The target is a GIY-YIG domain-containing protein.

Target sequence: MAYMYMLRCADGTTYVGSTVDLERRIAQHQAGEGAEYTRRRRPVELIHVEEYARLDDAFRREKQVQNWGRAKRLALARGDHETLASASRKRWT

Starting nanobody (VHH) sequence: QVQLQESGGGLVQAGGSLRLSCAASGSDFDIYTWGWYRQAPGKQREFVAISLNYRTIYAGSVKGRFTISRDNAKNTVYLQMNSLEPEDTAVYYCNVATVEGPYWGQGTQVTVSA

Computed backbone of the complex, before any changes:
């Protein structure tokens, strides 16, 4: 399994990434061994995760979300998972 | 703005259990993620358990031993810690994600003696 994930940084900004090992990657970010952006903005919090069968798809999603502004990224973390789940249930009923 | 109050920490023998609580209060807050993190002396803060709207994530070192749960009526999240080991000794921090920003509790000490 692969993951697209979003972190909220200490300064309130967001970071978007993808990985095959979510726990290890988040630990790297907290240790300052992840990305330059998050190193100086620790501690970080995990606020959004999407699961994919293939890393390619998680990476494509990462790049898509990285093009979004902060407000749209936070709206995704707050609501899109619930919206996506609701839409799926509506289609099947 | 959100205030977080942790409780339930303390000293416990290895193999024992503790239940941490974190109550959120304040105004104009929409919490969409609750989390427990910990930091041992000389180490970086690490996640322990994260409650997202659609799933729960546990650190590998605590999976099967710790359980995060929430009581929406009380705006409270819990961390049930079973089969505690000395390596679980740390300050445990409650964390919430809101639109206005991240909020962190002040931390509660958990000490597990051999």

All structures and binding effects described here are predicted by computation, and none has been measured in a laboratory.

## Candidate 1

The substitution p.Pro102Ile replaces a CDR3 proline that rests against target Arg8 and Glu45. With it in place, the binder is predicted to outperform the starting design and becomes the template, the best design so far, on which further substitutions are made.

Ile102 keeps both contacts and adds target Val44, probably because its longer hydrocarbon side chain covers more surface. The hydrogen bond to the target Leu46 backbone passes from binder Tyr37 to Thr33, Tyr37 bonds to target Gln30 instead, and binder Gly60 loses its bond to target Glu23.

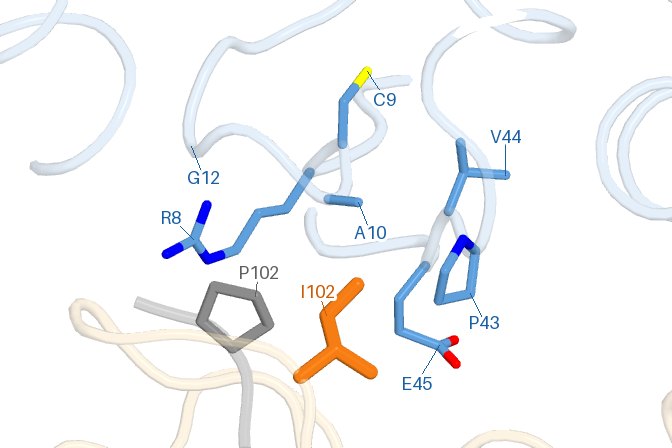
The p.Pro102Ile site, with the old side chain in gray, the new one in orange and target residues, including Arg8, Val44 and Glu45, in blue. Here and below, any dashes link polar atoms that lie close in one sampled model; the text follows the consensus of the predictions, so the two can differ.

## Candidate 2

In p.Tyr32Glu + p.Thr98Tyr + p.Ile102Leu, the outgoing CDR1 tyrosine contacts target Ile47, Leu74, Ala77 and Arg78. In CDR3, the Thr98 backbone bonds to target Arg8, and Ile102 covers target Arg8, Val44 and Glu45. Predicted affinity afterwards stands far below that of the template, with no reliable binding pose. A carboxylate may suit the largely nonpolar patch facing position 32 poorly, although no substitution is isolated.

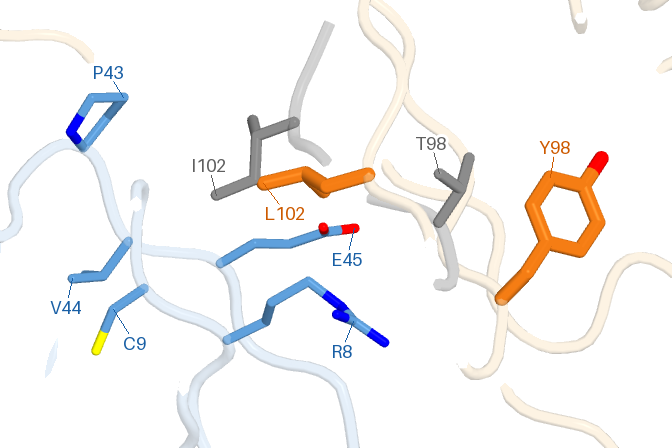
The p.Ile102Leu and p.Thr98Tyr sites with target Arg8, Val44 and Glu45.

## Candidate 3

The pair p.Asp30Asn + p.Tyr58Phe alters a CDR1 aspartate salt-bridged to target Arg78 and a CDR2 tyrosine that grazes target Glu23. The variant's predicted affinity is much lower than the template's, and its placement is uncertain. Neutralizing the aspartate is a plausible cause, but the lost tyrosine hydroxyl may also matter.

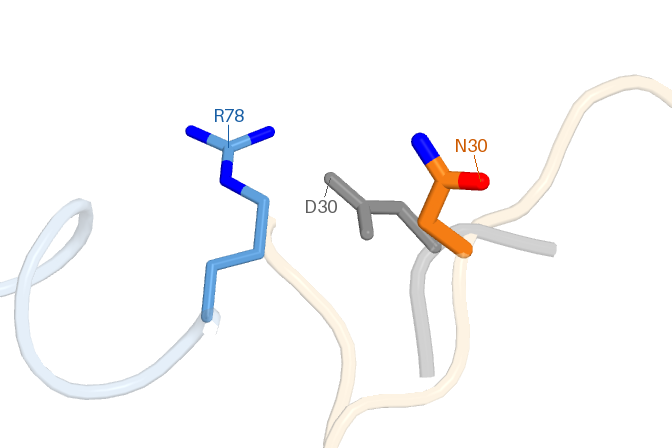
The p.Asp30Asn site near target Arg78, with the variant overlaid on the template's pose.

## Candidate 4

The substitutions p.Thr33Asn + p.Tyr54Thr affect two residues that bond to target strands. Thr33 in CDR1 bonds to the target Leu46 backbone and touches Glu45, while Tyr54 in CDR2 bonds to target His48 and the Val49 backbone. With both in place, the binder is predicted to underperform the template severely. No dependable complex emerges, perhaps partly because threonine is too short to reach the tyrosine's partners.

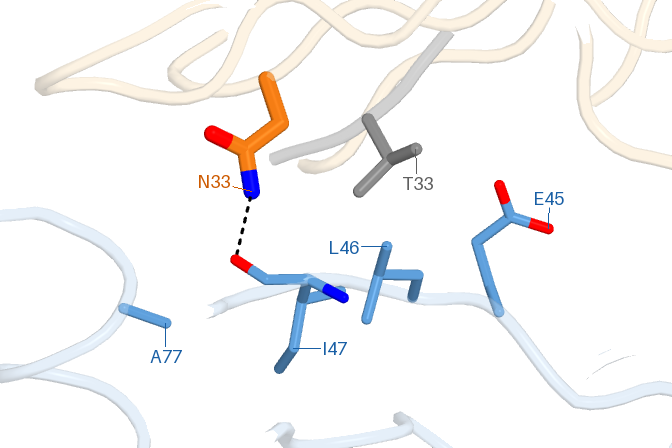
The p.Thr33Asn site with target Glu45, Leu46 and Ile47.

## Candidate 5

In CDR3, p.Val99Asp + p.Gly101Trp changes a valine whose backbone bonds to target Arg8 and a glycine that brushes the same arginine. Computed affinity falls far below the template's, and the binder finds no clear pose. Added charge or bulk may disturb the loop shape that presents this backbone.

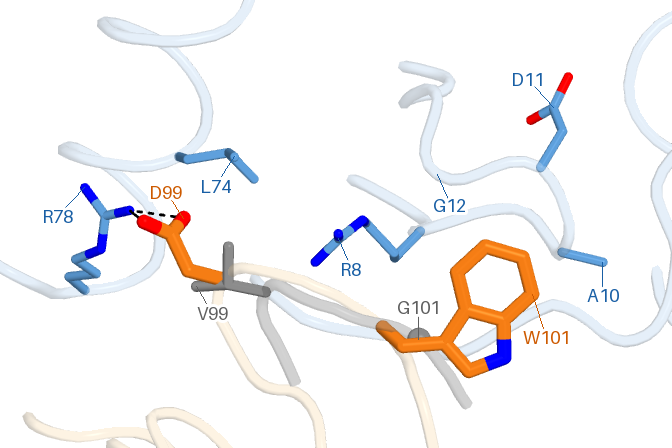
The p.Val99Asp + p.Gly101Trp sites with target Arg8, Leu74 and Arg78.

## Candidate 6

The combination p.Tyr54Gln + p.Asn95Arg + p.Thr98Val replaces residues that hydrogen-bond to target His48 and Val49, to Glu45, and to Arg8, respectively. This variant has much lower predicted affinity than the template and cannot be placed reliably. Arginine complements target Glu45 in charge but may be too long for the asparagine's site; its effect cannot be separated from the other two.

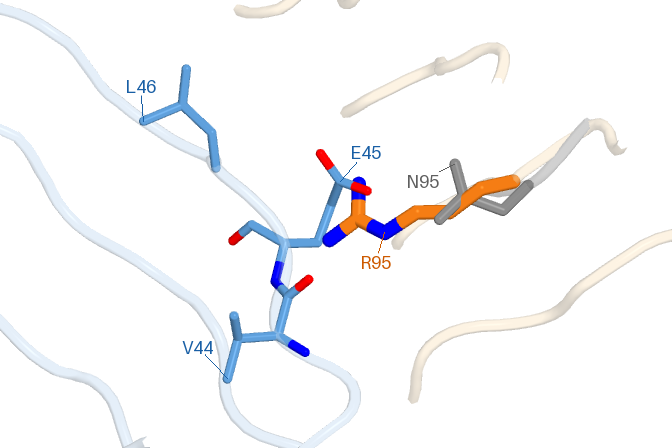
The p.Asn95Arg site, overlaid on the template's pose, with target Val44, Glu45 and Leu46.

## Candidate 7

The single substitution p.Ile102Thr changes the side chain lying against target Arg8, Val44 and Glu45. With threonine there, the binder is expected to underperform the template by a wide margin. Its pose is unresolved. Both residues branch at the beta carbon, so isoleucine's greater length and nonpolar surface probably make the difference.

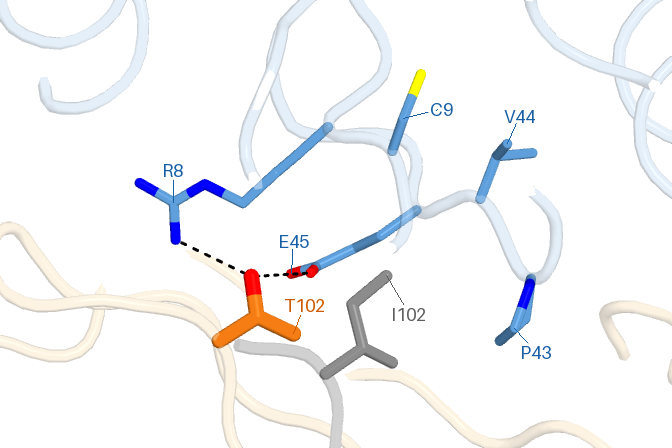
The p.Ile102Thr site with target Arg8, Pro43, Val44 and Glu45.

## Candidate 8

In CDR2, p.Leu52Arg replaces a leucine seated on the target strand from Leu46 to Val49. Predicted affinity after the change stands far below the template's, with no convincing bound arrangement. A long, charged side chain is probably costly to bury against this mostly hydrophobic stretch.

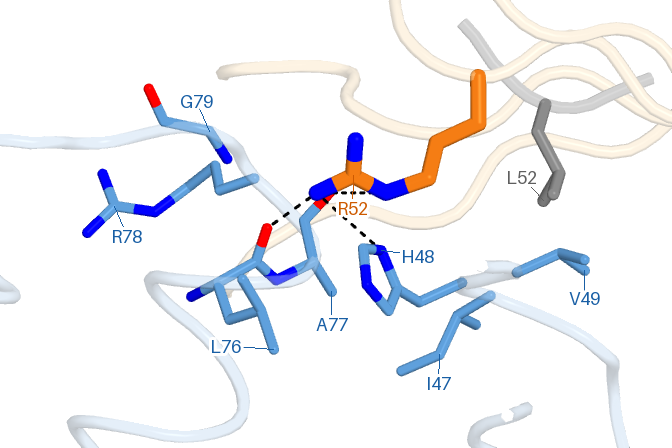
The p.Leu52Arg site with target Ile47, His48, Val49 and Arg78.

## Candidate 9

The CDR1 pair p.Tyr32Leu + p.Thr33Ser replaces the tyrosine on target Ile47, Leu74, Ala77 and Arg78 and the threonine at target Glu45 and Leu46. The variant's predicted affinity is higher than the template's, and both substitutions are carried forward.

Leu32 retains target Ile47 and Arg78, and Ser33 keeps the bond to the target Leu46 backbone. The smaller residues may fit more easily, but they add no contacts that would explain the gain.

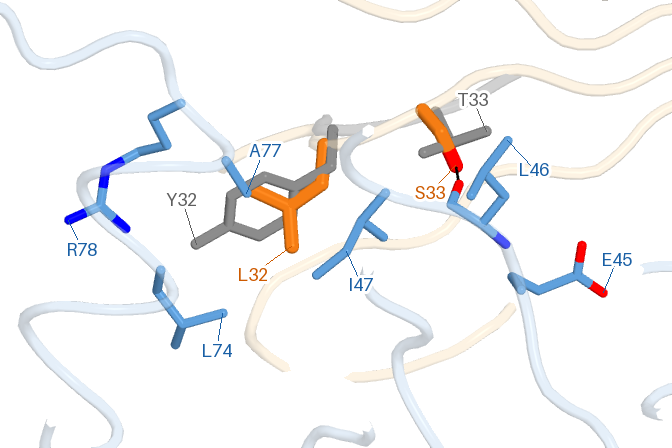
The p.Tyr32Leu + p.Thr33Ser sites with target Leu46, Ile47 and Arg78.

## Candidate 10

In p.Leu52Gln + p.Val99Tyr, the outgoing leucine covers target Leu46 to Val49, and the valine's backbone bonds to target Arg8 and Arg70. With these substitutions, the binder is predicted to perform far worse than the template, and it lacks a trustworthy pose. Like arginine, glutamine may be too polar for position 52, though the bulky Tyr99 could contribute.

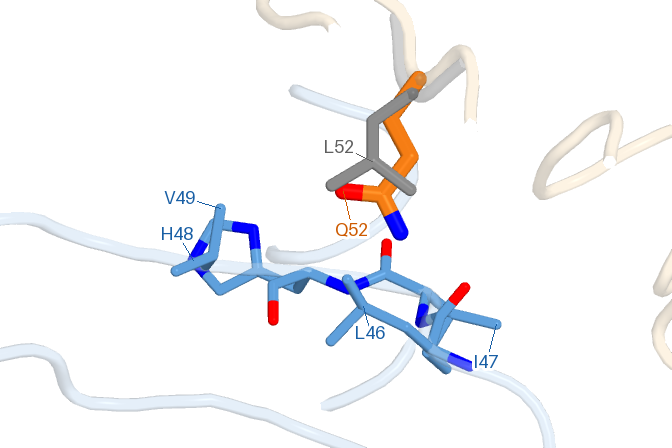
The p.Leu52Gln site, superimposed on the template's pose, with target Leu46 to Val49.

## Candidate 11

The substitution p.Ala59Asp changes a CDR2 alanine in marginal contact with target Glu23. Modelled affinity stands roughly level with that of the template, which is retained. Asp59 makes no persistent target contact, suggesting that this peripheral site tolerates charge. Binder Tyr54 loses its bond to target His48 at no evident cost.

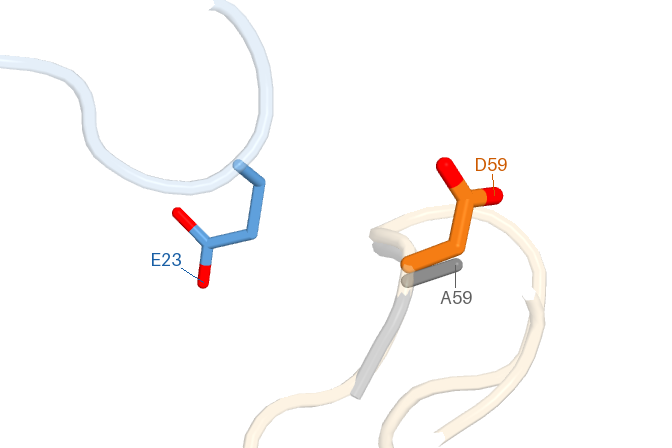
The p.Ala59Asp site with target Glu23.

## Candidate 12

In p.Arg55Phe + p.Thr56Ile + p.Thr98Asp, the CDR2 arginine touches target Val49 and forms a salt bridge with Glu51. Binder Thr56 has no stable target partner, and the Thr98 backbone bonds to target Arg8. The variant has higher predicted affinity than the template and replaces it.

Phe55 lies against target Tyr3, Leu22, Val49 and Glu51. Ile56 stays off the target, Asp98 preserves the backbone bond, and binder Leu32 gains target Ala77. Broader aromatic packing may outweigh the lost salt bridge, and an acid near target Arg8 may help, but the individual contributions are unknown.

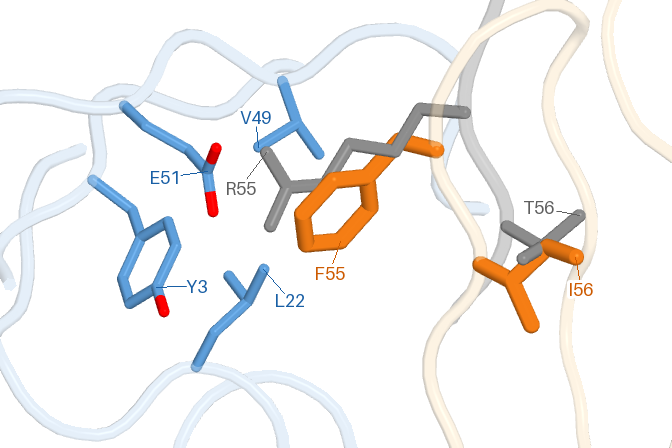
The p.Arg55Phe and p.Thr56Ile sites with target Tyr3, Leu22, Val49 and Glu51.

## Candidate 13

The set p.Ile50Ala + p.Ile57Asn + p.Val99Glu changes three aliphatic residues. Ile50 contacts target Leu46, Ile57 contacts target Leu22 and Glu23, and Val99 touches target Leu74 while its backbone bonds to Arg8 and Arg70. The resulting binder is predicted to underperform the template heavily. No well-defined complex forms, plausibly because hydrophobic surface is lost at several sites together.

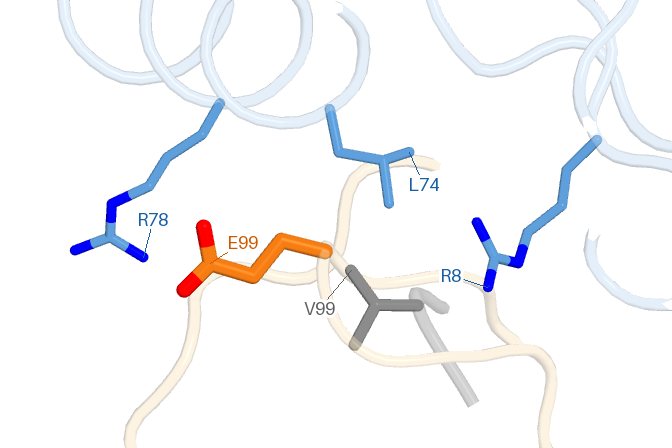
The p.Val99Glu site with target Arg8, Leu74 and Arg78.

## Candidate 14

On its own, p.Ile57Ala shortens the CDR2 side chain resting on the target helix at Leu22 and Glu23. Predicted affinity stands far below the template's. Ala57 has no lasting target contact, binder Phe47 loses target Ala27, and binder Val99 loses its bond to target Arg70. Isoleucine's reach therefore appears to help seat the wider interface.

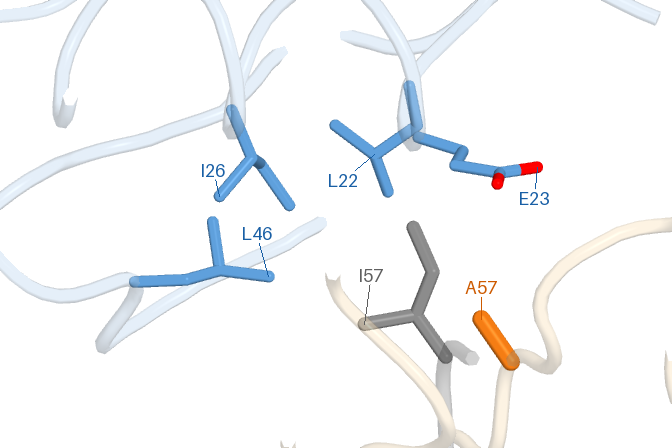
The p.Ile57Ala site with target Leu22, Glu23 and Ile26.

## Candidate 15

The substitution p.Ile102Val removes one carbon from a side chain that now spans target Pro43, Val44 and Glu45. The variant's computed affinity is much lower than the template's.

Val102 reaches only Glu45. Binder Tyr37 loses packing with target Gln30 and Glu45, and Ile50 with target Leu46, although Val99 gains target Arg78. Hydrophobicity alone seems insufficient at position 102 without isoleucine's length.

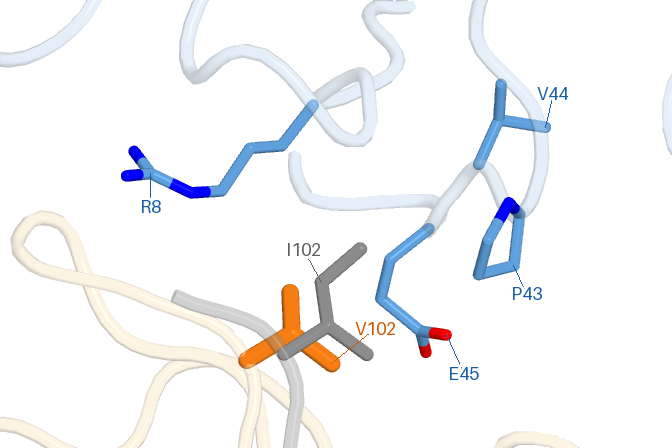
The p.Ile102Val site with target Pro43, Val44 and Glu45.

## Candidate 16

In p.Leu32Phe + p.Ile50Leu + p.Ile102Met, the outgoing Leu32 touches target Ile47, Ala77 and Arg78, Ile50 touches target Leu46, and Ile102 covers target Pro43 to Glu45. With all three changes, the binder is predicted to fall far short of the template.

Leu50 keeps its contact, but Phe32 retains only target Ile47 and Met102 only target Glu45, and binder Tyr37 again loses packing. New hydrogen bonds from binder Ser33 and Tyr54 to target Glu45 and Glu51 apparently do not offset the poorer fit.

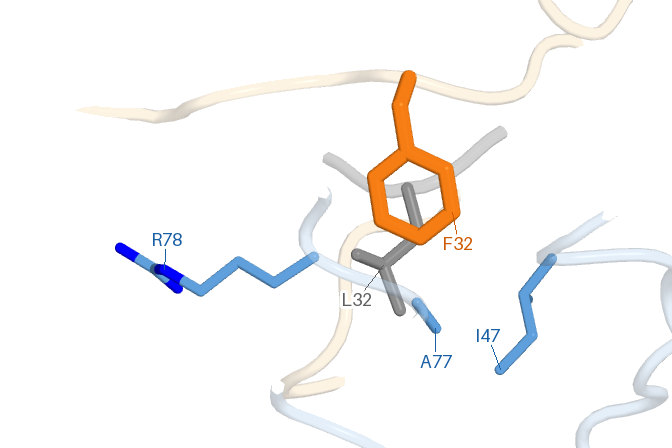
The p.Leu32Phe site with target Ile47, Ala77 and Arg78.

## Candidate 17

The combination p.Leu32Trp + p.Phe55Leu + p.Gly101Arg alters the leucine on target Ile47, Ala77 and Arg78, the ring on target Tyr3, Leu22, Val49 and Glu51, and the glycine skimming target Arg8. The variant's predicted affinity is far lower than the template's, with no credible pose. Crowding at position 32, reduced coverage at 55 and repulsion from target Arg8 are all possible causes.

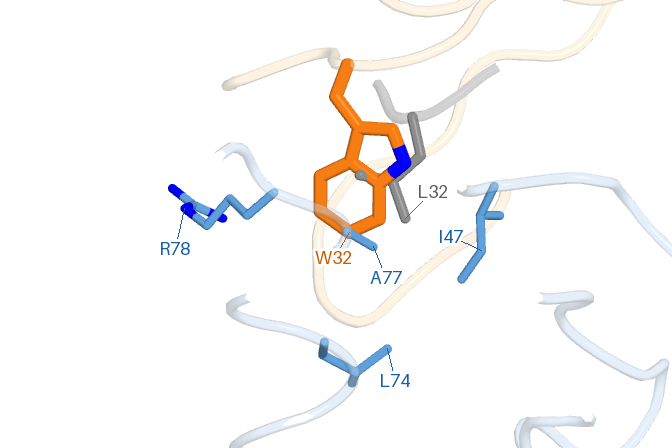
The p.Leu32Trp site with target Ile47, Leu74, Ala77 and Arg78.

## Final design and target preferences

The best design is candidate 12, which carries p.Tyr32Leu + p.Thr33Ser + p.Arg55Phe + p.Thr56Ile + p.Thr98Asp + p.Pro102Ile. It is predicted to bind far better than the starting design, with a confidently modelled interface.

Final sequence: QVQLQESGGGLVQAGGSLRLSCAASGSDFDILSWGWYRQAPGKQREFVAISLNYFIIYAGSVKGRFTISRDNAKNTVYLQMNSLEPEDTAVYYCNVADVEGIYWGQGTQVTVSA

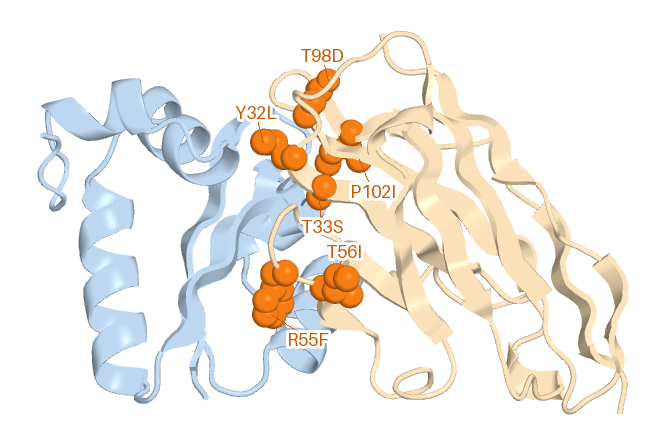
The final complex, with the target in pale blue, the binder in pale orange and side chains that differ from the start as orange spheres.

The predictions favor closely fitted hydrophobic side chains along target Pro43 to Val49 and the neighboring helices. Single substitutions give the clearest support to binder Ile102, Leu52 and Ile57. Grouped substitutions suggest a leucine at 32, facing target Ile47 and Arg78, and an aromatic ring at 55, facing target Tyr3, Leu22 and Val49.

The favored model also has polar anchors: binder Ser33 and Tyr54 bond to the target's strand backbone, Tyr37 and Asn95 to target Glu45, and the CDR3 backbone at 98 to 100 to target Arg8.

The predictions argue against shortening binder residues 57 or 102 and against arginine at 52. Less certainly, they disfavor bulky or charged residues at 99 and 101, and replacing Tyr54 or Asp30. Even a conservative change can carry a large predicted cost against this target.